# Fitting a helical minibinder to a Streptomyces core-binding domain

How do you grip a loop that offers greasy side chains, bare backbone and positive charge all within a small patch? Hydrocarbon needs covering, backbone needs hydrogen-bond partners, and charged groups need water or a polar neighbor. That is the problem facing a 64-residue minibinder at this site on a core-binding (CB) domain-containing protein from an unclassified Streptomyces.

Target sequence: MAEREVSGLLVARVGSVEATAVASLPWVVLDGAGRSITPASEFLRELLACGNTPAFCRSYAFDLLRWFRFLAAVDVEWSRAKREDVRDFVLWLRTCHNPARDRRRPDAPTPGSLNARTGKPYLKSGYAPATINHAVSVLAAFYDHHLQTGQGPLVSPVPPPVP

Starting binder: MSIEAELARNRDNIAARIARYAEAGDIESLREVRDQLRDLGVPPSHPLAQAFKREVREIVDRLA

Modelled complex:
């Protein structure tokens, strides 16, 4: 089963990003059972320790939440993720319904609706390219952190950045 | 970048991970390393992958 179809993939909107009272970890990512996602917490703690702001950490936490939601949907452990899983995540982000994009222009068709002239579905409104690039950068930093501490996959699933 | 190049780039980290699991007697984590090495998609004869697979096998045999 090498190939996975991401169009129409249902990713449950479970879990959350929550503020904490812990100064060294202002933001945590919770899974659908309300449990902390330990590898995300370890990474977010390191981000803050390196001098990043809580707002920066919160931004990273949301990208990690989307990643872990995707992993749950495709039944892949974060420590076994491969390049194809990140590729599929990016494809899903491009094609999924983005709640922040619900403020569409008045004359724009609803993503996923049928075109009355052709009978074909309109393309879904995904995340903006800059948002997707940020998510990939977050994953790169997340996996680099864990590789250096002996956790996660043996090699990063995120390709090296293009110079 | 090829998967062979990524394996080489991570050689020291993988070696340190294997050593840590060996010291802890953590056979389950060593078996996970074996499984991931098998599943990387490098040629079966790749020298670095073979060296790691042999090392993990020897440690697991000693601990089991």
């Amino acid at each position: 089963m090498a190939e996975r179809e991401v169009s129409g993939l249902l990713v449950a909107r479970v879990g959350s990003v929550e503020a904490t009272a812990v100064a060294s970890l202002p933001w945590v990512v919770l899974d659908g059972a309300g449990r902390s996602i330990t590898p995300a917490s370890e990474f977010l703690r390191e981000l803050l320790a390196c001098g990043n702001t809580p707002a920066f950490c919160r931004s990273y936490a949301f990208d990690l939440l989307r990643w872990f939601r995707f992993l749950a949907a495709v039944d892949v452990e974060w420590s076994r993720a491969k390049r194809e899983d990140v590729r599929d995540f990016v494809l899903w982000l491009r094609t999924c319904h983005n709640p922040a994009r619900d403020r569409r222009r008045p004359d724009a068709p609803t993503p996923g609706s049928l075109n009355a002239r052709t009978g074909k579905p309109y393309l879904k409104s995904g995340y903006a390219p800059a948002t997707i690039n940020h998510a990939v950068s977050v994953l790169a930093a997340f996996y680099d952190h864990h590789l250096q501490t002996g956790q996660g996959p043996l090699v990063s699933p995120v390709p090296p950045p293009v110079p | 970048m090829s998967i062979e190049a990524e394996l080489a780039r991570n050689r020291d980290n993988i070696a340190a991970r294997i050593a840590r699991y060996a010291e802890a007697g953590d056979i389950e984590s060593l078996r996970e390393v074996r499984d991931q090495l098998r599943d990387l998609g490098v040629p079966p004869s790749h020298p670095l992958a073979q060296a790691f697979k042999r090392e993990v096998r020897e440690i697991v045999d000693r601990l089991a």

All structures here are computer models, and every effect on binding is predicted from them rather than measured.

The binder's first two helices face a target loop containing L154 and V155, with R80 and R83 nearby. Residues numbered up to 64 below are the binder's, and higher numbers are the target's. Each variant is built from, and compared with, the best design so far: the incumbent.

## L7→F and N10→Q

In helix 1, L7 grazes the target's V155, while N10 brushes L147, L154 and V155. Is enlarging both a gain or a loss?

A predicted loss. F7 rests more fully against V155, but Q10 slips away from it. Extra contact at one position evidently does not guarantee a better interface.

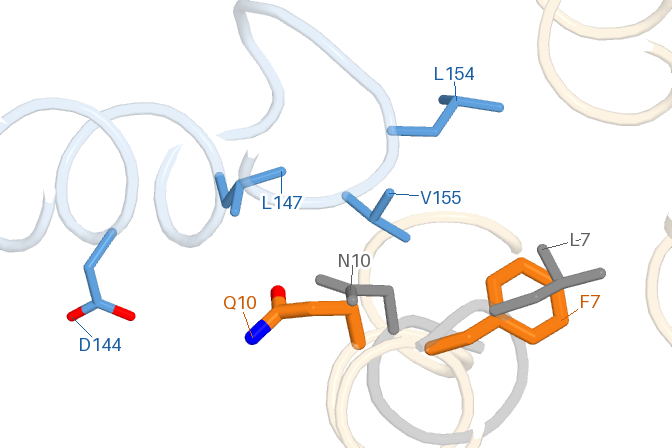
L7→F and N10→Q near L147, L154 and V155, with old side chains in gray, new ones in orange and target residues in blue. Here and below, any dashes link polar atoms that lie close in one sampled model; the text follows the consensus of the predictions, so the two can differ.

## N10→S, R17→A and Y21→N

Along helix 1, N10 skims the hydrophobic patch, Y21 brushes G150, and R17 hydrogen-bonds to the backbone from G150 through P153. Does this variant retain less affinity?

Yes, far less is predicted, and no reliable bound structure emerges. Alanine cannot replace arginine's hydrogen bonds, making R17→A the likeliest culprit.

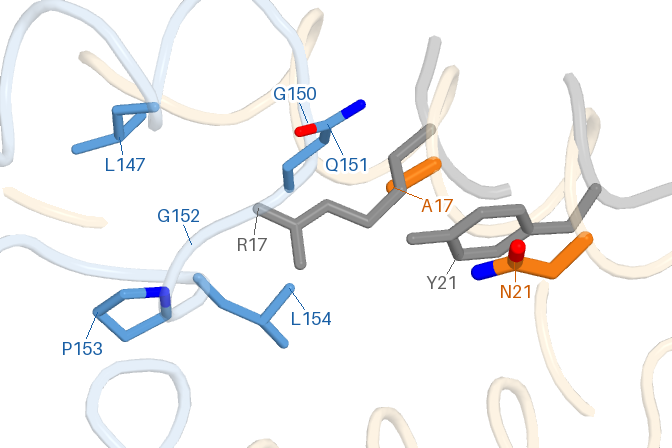
R17→A and Y21→N beside the target's G150–L154 stretch.

## M1→G, I3→L and Q36→M

At the N-terminus, M1 touches P160 and bonds to R83 through its backbone, while I3 grazes V155. In helix 2, Q36 leans on L154 and hydrogen-bonds to the S79 and L154 backbone. Is binding better afterward?

Far better, in the model, and this becomes the incumbent. M36 lies against R80 and L154, G1 lets go, L3 still grazes V155, and S2 bonds to R83. Methionine may suit the hydrocarbon of those neighboring side chains, but the three mutations share the credit.

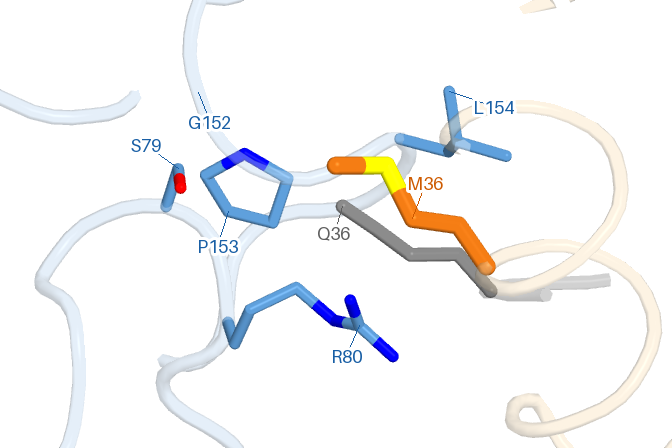
Q36→M with the target's S79, R80 and L154.

## S2→V, L7→Y and L40→I

S2 supplies that new bond to R83. L7 and L40, in the loop after helix 2, lightly touch V155. Gain or loss?

Seemingly a large loss, with no dependable docking predicted. Valine lacks serine's hydroxyl, and the other mutations may fit poorly around V155.

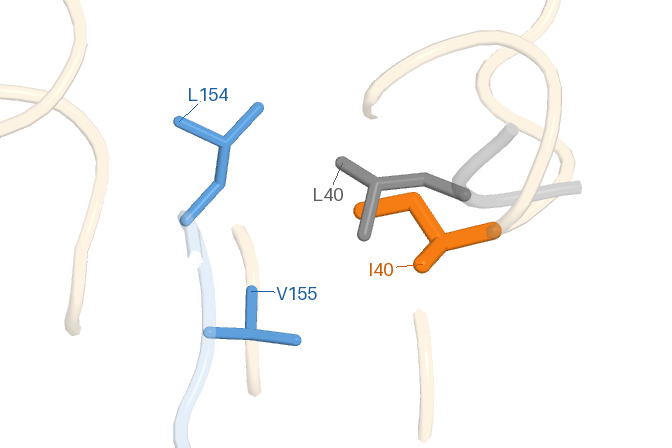
L40→I near L154 and V155.

## E6→Q, Y21→H and L40→F

E6, in helix 1, rests against V155. Y21 and L40 just reach G150 and V155, respectively. Does the variant hold less affinity?

Yes, less is expected. Q6 touches R83 and V155, and F40 and N10 settle against V155, but the S2–R83 and R17–Q151 hydrogen bonds disappear. The binder's R9 also sits close to R83, so removing E6's negative charge may leave repulsion unbalanced.

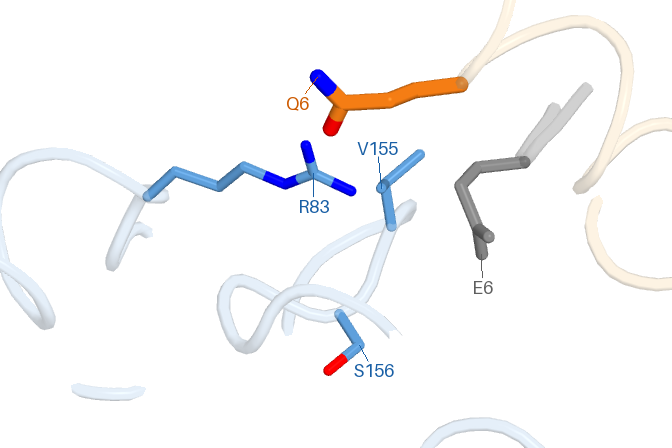
E6→Q with R83, V155 and S156.

## E6→K and I14→M

These helix 1 residues cover neighboring side chains, E6 against V155 and I14 against L154. Is binding better with lysine and methionine?

No, it is predicted to be far worse, and the binder's placement becomes uncertain. Lysine brings positive charge toward R83's neighborhood, and flexible methionine may cradle L154 less well.

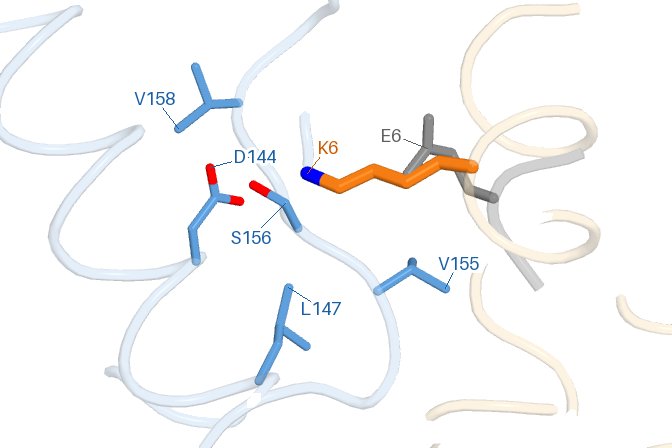
E6→K, laid onto the incumbent's pose, near D144, V155 and S156.

## L7→I, D35→E and M36→Y

L7 grazes V155. On helix 2, D35 brushes R80 and M36 spans R80 and L154. Do these mutations bring a gain or a loss?

A large computed loss. Y36 keeps methionine's partners, reaches P153 and bonds to the A81 backbone, and L40 closes on V155. However, E35 drifts free and R17 loses its bond to P153. The ring may disturb the loop's fit, though these contacts hardly explain so large a drop.

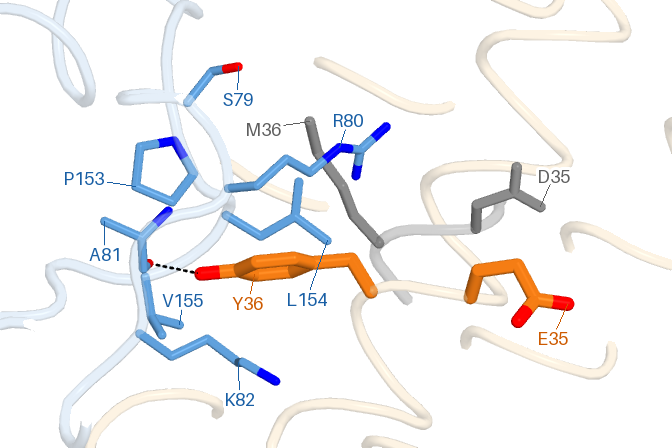
M36→Y and D35→E near R80, A81, P153 and L154.

## N13→I and R17→T

N13, in helix 1, skims L147 and Q148. One turn along, R17 holds the G150–P153 backbone. Does this pair leave less affinity?

Yes, much less by prediction, with no convincing complex. Threonine can hydrogen-bond, but is probably too short to substitute for arginine.

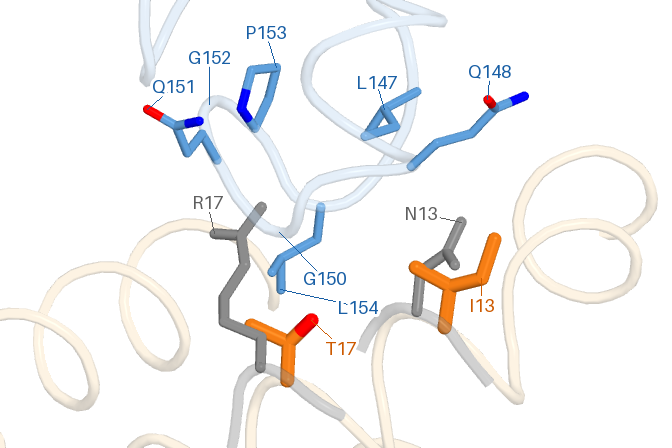
R17→T and N13→I, laid onto the incumbent's pose, beside L147, Q148 and G150–L154.

## N13→I, I14→M and R20→N

N13 brushes L147 and Q148, I14 presses against L154, and R20, farther along helix 1, lightly touches T149 and G150. Is binding improved?

No, the modelled result is far worse, and the binder finds no clear seat. I14→M is again a suspect, but so is N13→I, which also recurs.

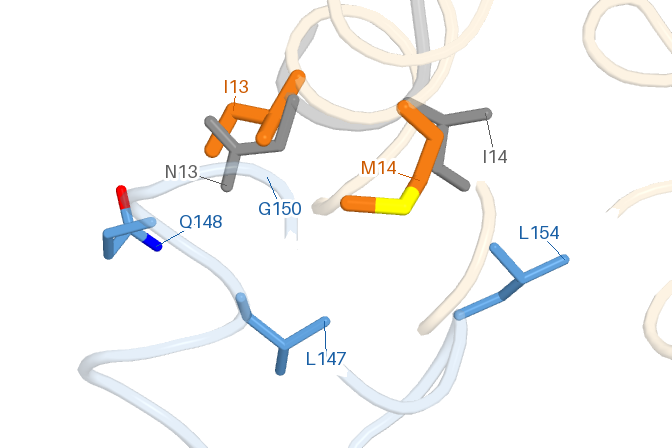
N13→I and I14→M near L147, Q148 and L154.

## N10→Q, I14→V and L40→F

All three border the hydrophobic patch: I14 sits firmly against L154, N10 skims L147, L154 and V155, and L40 grazes V155. Gain or loss?

A heavy predicted loss, without a trustworthy pose. Valine is one carbon smaller than isoleucine and may leave a gap beside L154, though its companions could contribute.

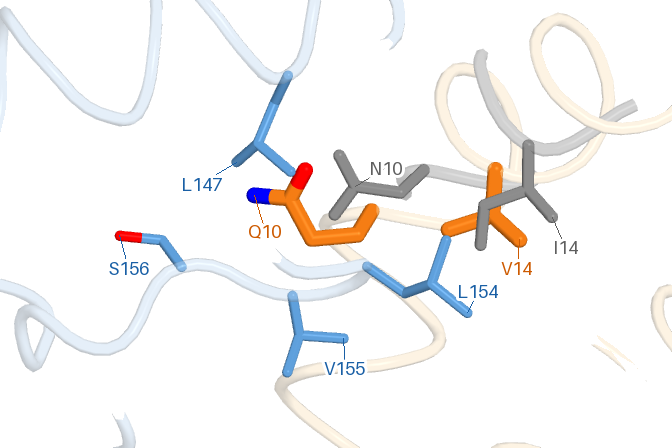
N10→Q and I14→V with L147, L154 and V155.

## M36→Q, D39→S and V56→I

In helix 2, M36 covers R80 and L154, and D39 forms a salt bridge with R80. V56, in helix 3, is off the interface. Does this variant retain less affinity?

No, predicted affinity is about the same, so the incumbent stays. Q36 recovers its bonds to the S79 and L154 backbone, S39's backbone bonds to K82, and G1 replaces S2 at R83. Neither methionine nor the salt bridge appears indispensable, although the changes may offset one another.

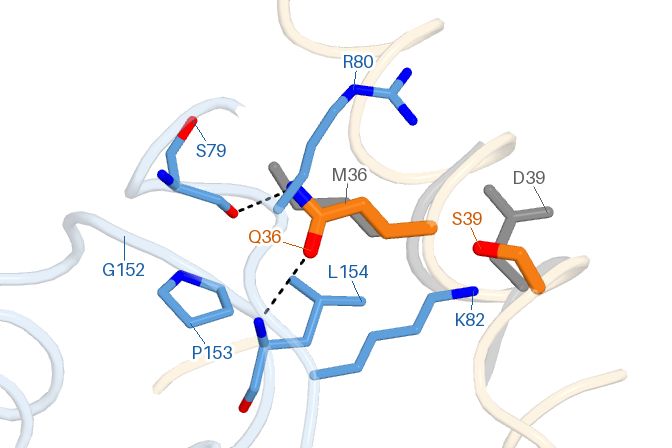
M36→Q and D39→S near S79, R80, K82 and L154.

## L7→V, I14→D and R20→K

On helix 1, L7 brushes V155, I14 covers L154, and R20 skims T149 and G150. Is binding better after these swaps?

It is not: the prediction is far worse, with the bound arrangement unresolved. Aspartate at 14 is the natural suspect, since burying a charge against leucine is costly.

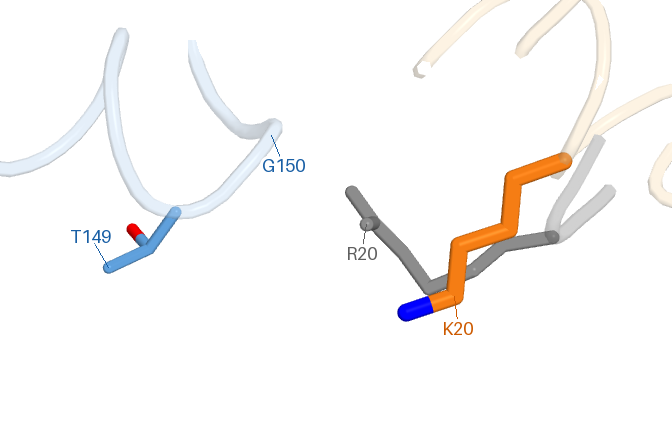
R20→K, laid onto the incumbent's pose, beside T149 and G150.

## Y21→S and L40→F

Y21 only grazes G150, and L40 only grazes V155. Is this pair a gain or a loss?

Seemingly a large loss, as no credible docking is predicted. Such light contacts do not explain it. Y21 might support the binder's fold, or phenylalanine might be awkward at 40.

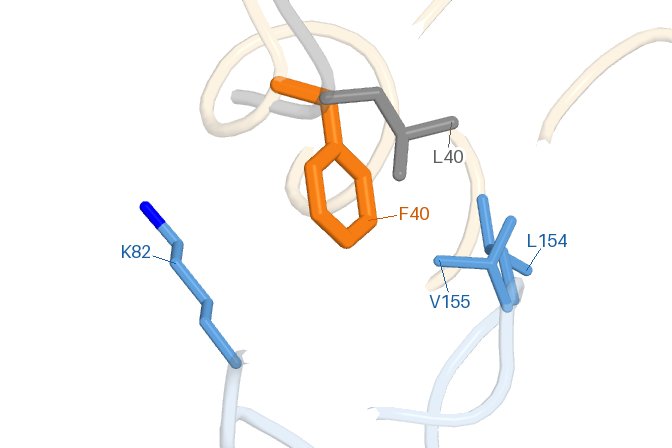
L40→F near K82, L154 and V155.

## N10→L, I14→L and R17→Y

These positions form a stripe down helix 1: N10 near L147 and V155, I14 against L154, and R17 on the loop backbone. Does a more hydrophobic stripe retain less affinity?

Yes, far less is expected, and the complex is poorly defined. Tyrosine's lone hydroxyl probably cannot serve several backbone carbonyls as arginine can.

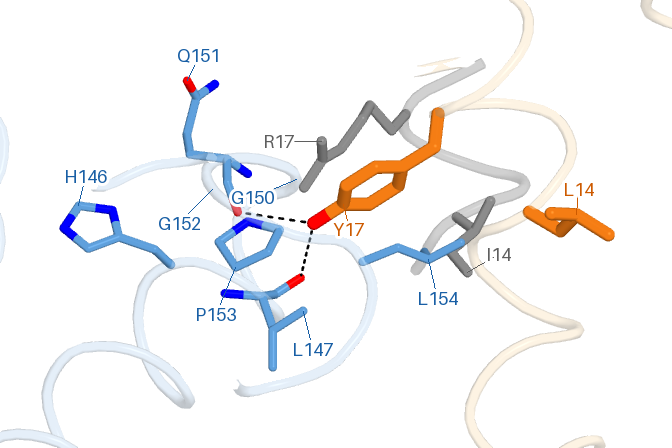
R17→Y and I14→L beside L147 and G150–L154.

## A15→T and I59→A

Neither A15 in helix 1 nor I59 in helix 3 makes lasting contact with the target. Is binding better once they change?

Better, yes, by prediction, and both mutations enter the incumbent. They remain off the interface, but L7 now rests against V155, and G1's backbone takes over from S2 at R83. A subtle shift in the helices is possible; direct contacts offer no explanation.

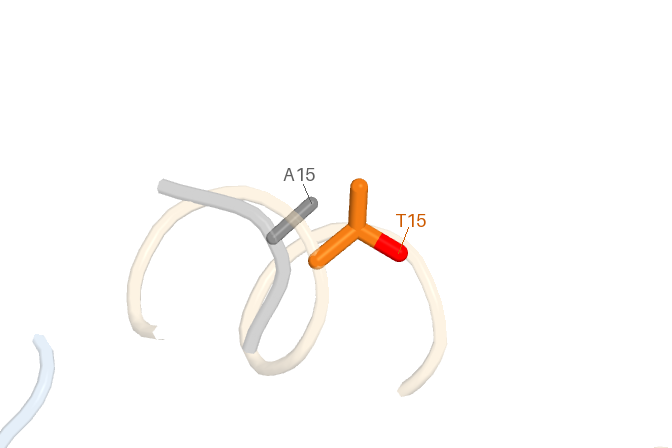
A15→T, with no target residue close enough to be drawn.

## R17→K, A24→S and M36→R

R17 now bonds to the G150 and G152 backbone, and M36 lies against R80 and L154. A24, in helix 1, touches no target residue consistently. Gain or loss?

A large modelled loss, with no stable placement found. Lysine keeps the charge but lacks arginine's flat fan of hydrogen-bond donors, while R36 could repel R80.

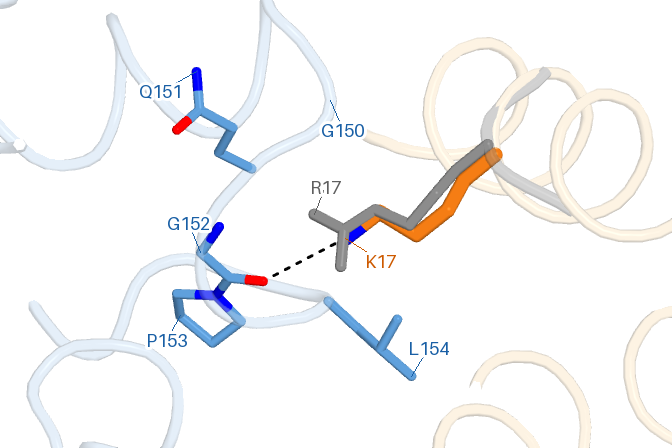
R17→K beside the target's G150–L154 stretch.

## G1→M and L3→I

G1's backbone bonds to R83, and L3 now leans against that arginine. Does restoring the starting residues leave less affinity?

Yes, the computed affinity falls. M1 keeps the backbone bond and regains P160, but I3 trades R83 for a light touch on V155, and L7 loosens from V155. This suggests that the N-terminal pair contributed to the earlier gain, without separating G1 from L3.

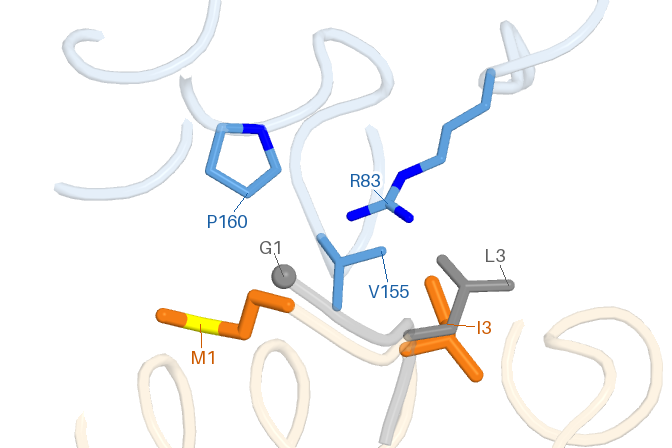
G1→M and L3→I with R83, V155 and P160.

## N10→Q, D39→T and H46→N

N10 skims L147, L154 and V155. D39 forms a salt bridge with R80 and a backbone bond to K82, while H46 sits in a loop off the interface. Is binding better with all three changed?

Yes, it is predicted to be better, and all three are kept. Q10 settles against L147 and V155, L40 closes on V155, and T39 keeps the K82 bond without the salt bridge. Glutamine's reach may help, but it also appeared in two losing variants, so its value probably depends on its surroundings.

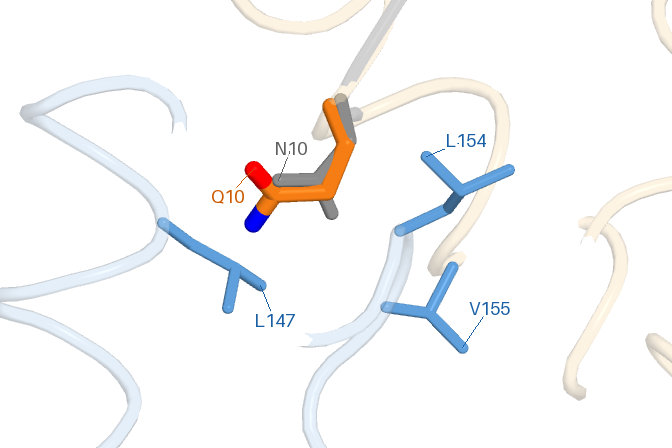
N10→Q with L147, L154 and V155.

## What this target wants

That last variant is the best overall, predicted to bind far better than the start through a confidently modelled interface. It carries M1→G, I3→L, N10→Q, A15→T, Q36→M, D39→T, H46→N and I59→A.

Final binder: GSLEAELARQRDNITARIARYAEAGDIESLREVRDMLRTLGVPPSNPLAQAFKREVREAVDRLA

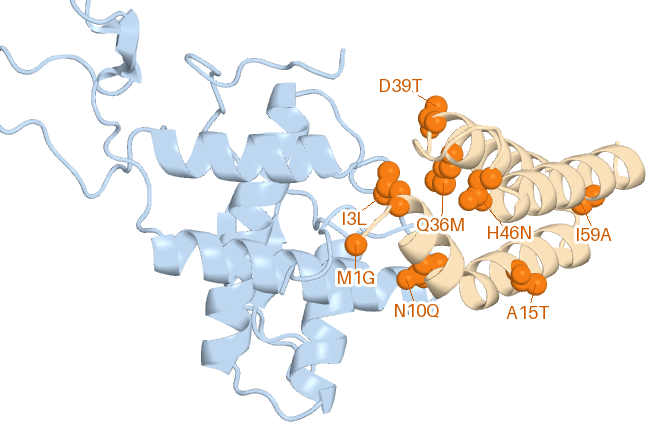
The final complex, with the target in pale blue, the binder in pale orange and side chains that differ from the start as orange spheres.

The predictions favor a fitted hydrophobic cradle for the target's loop. The binder's I14, V33, M36 and L37 surround L154, while E6, L7, Q10 and L40 cover V155. Beside them, R17 and R20 donate hydrogen bonds to the loop backbone. Arginine at 17 and isoleucine at 14 look most worth preserving: every variant replacing either fares far worse, although none changes one alone.

Toward the edges, the models favor glycine at 1 with leucine at 3 beside R83, and methionine or glutamine at 36. Position 39 reaches K82 through its backbone and appears not to need a charge.

They argue against new positive charge near R80 or R83, a charged residue against L154, and the loss of E6 or Y21. Aromatic rings at 7, 36 and 40 also appear only in losing variants, even where they add contact. Aliphatic side chains that fit around the loop, with arginine securing its backbone, are the better predicted bet.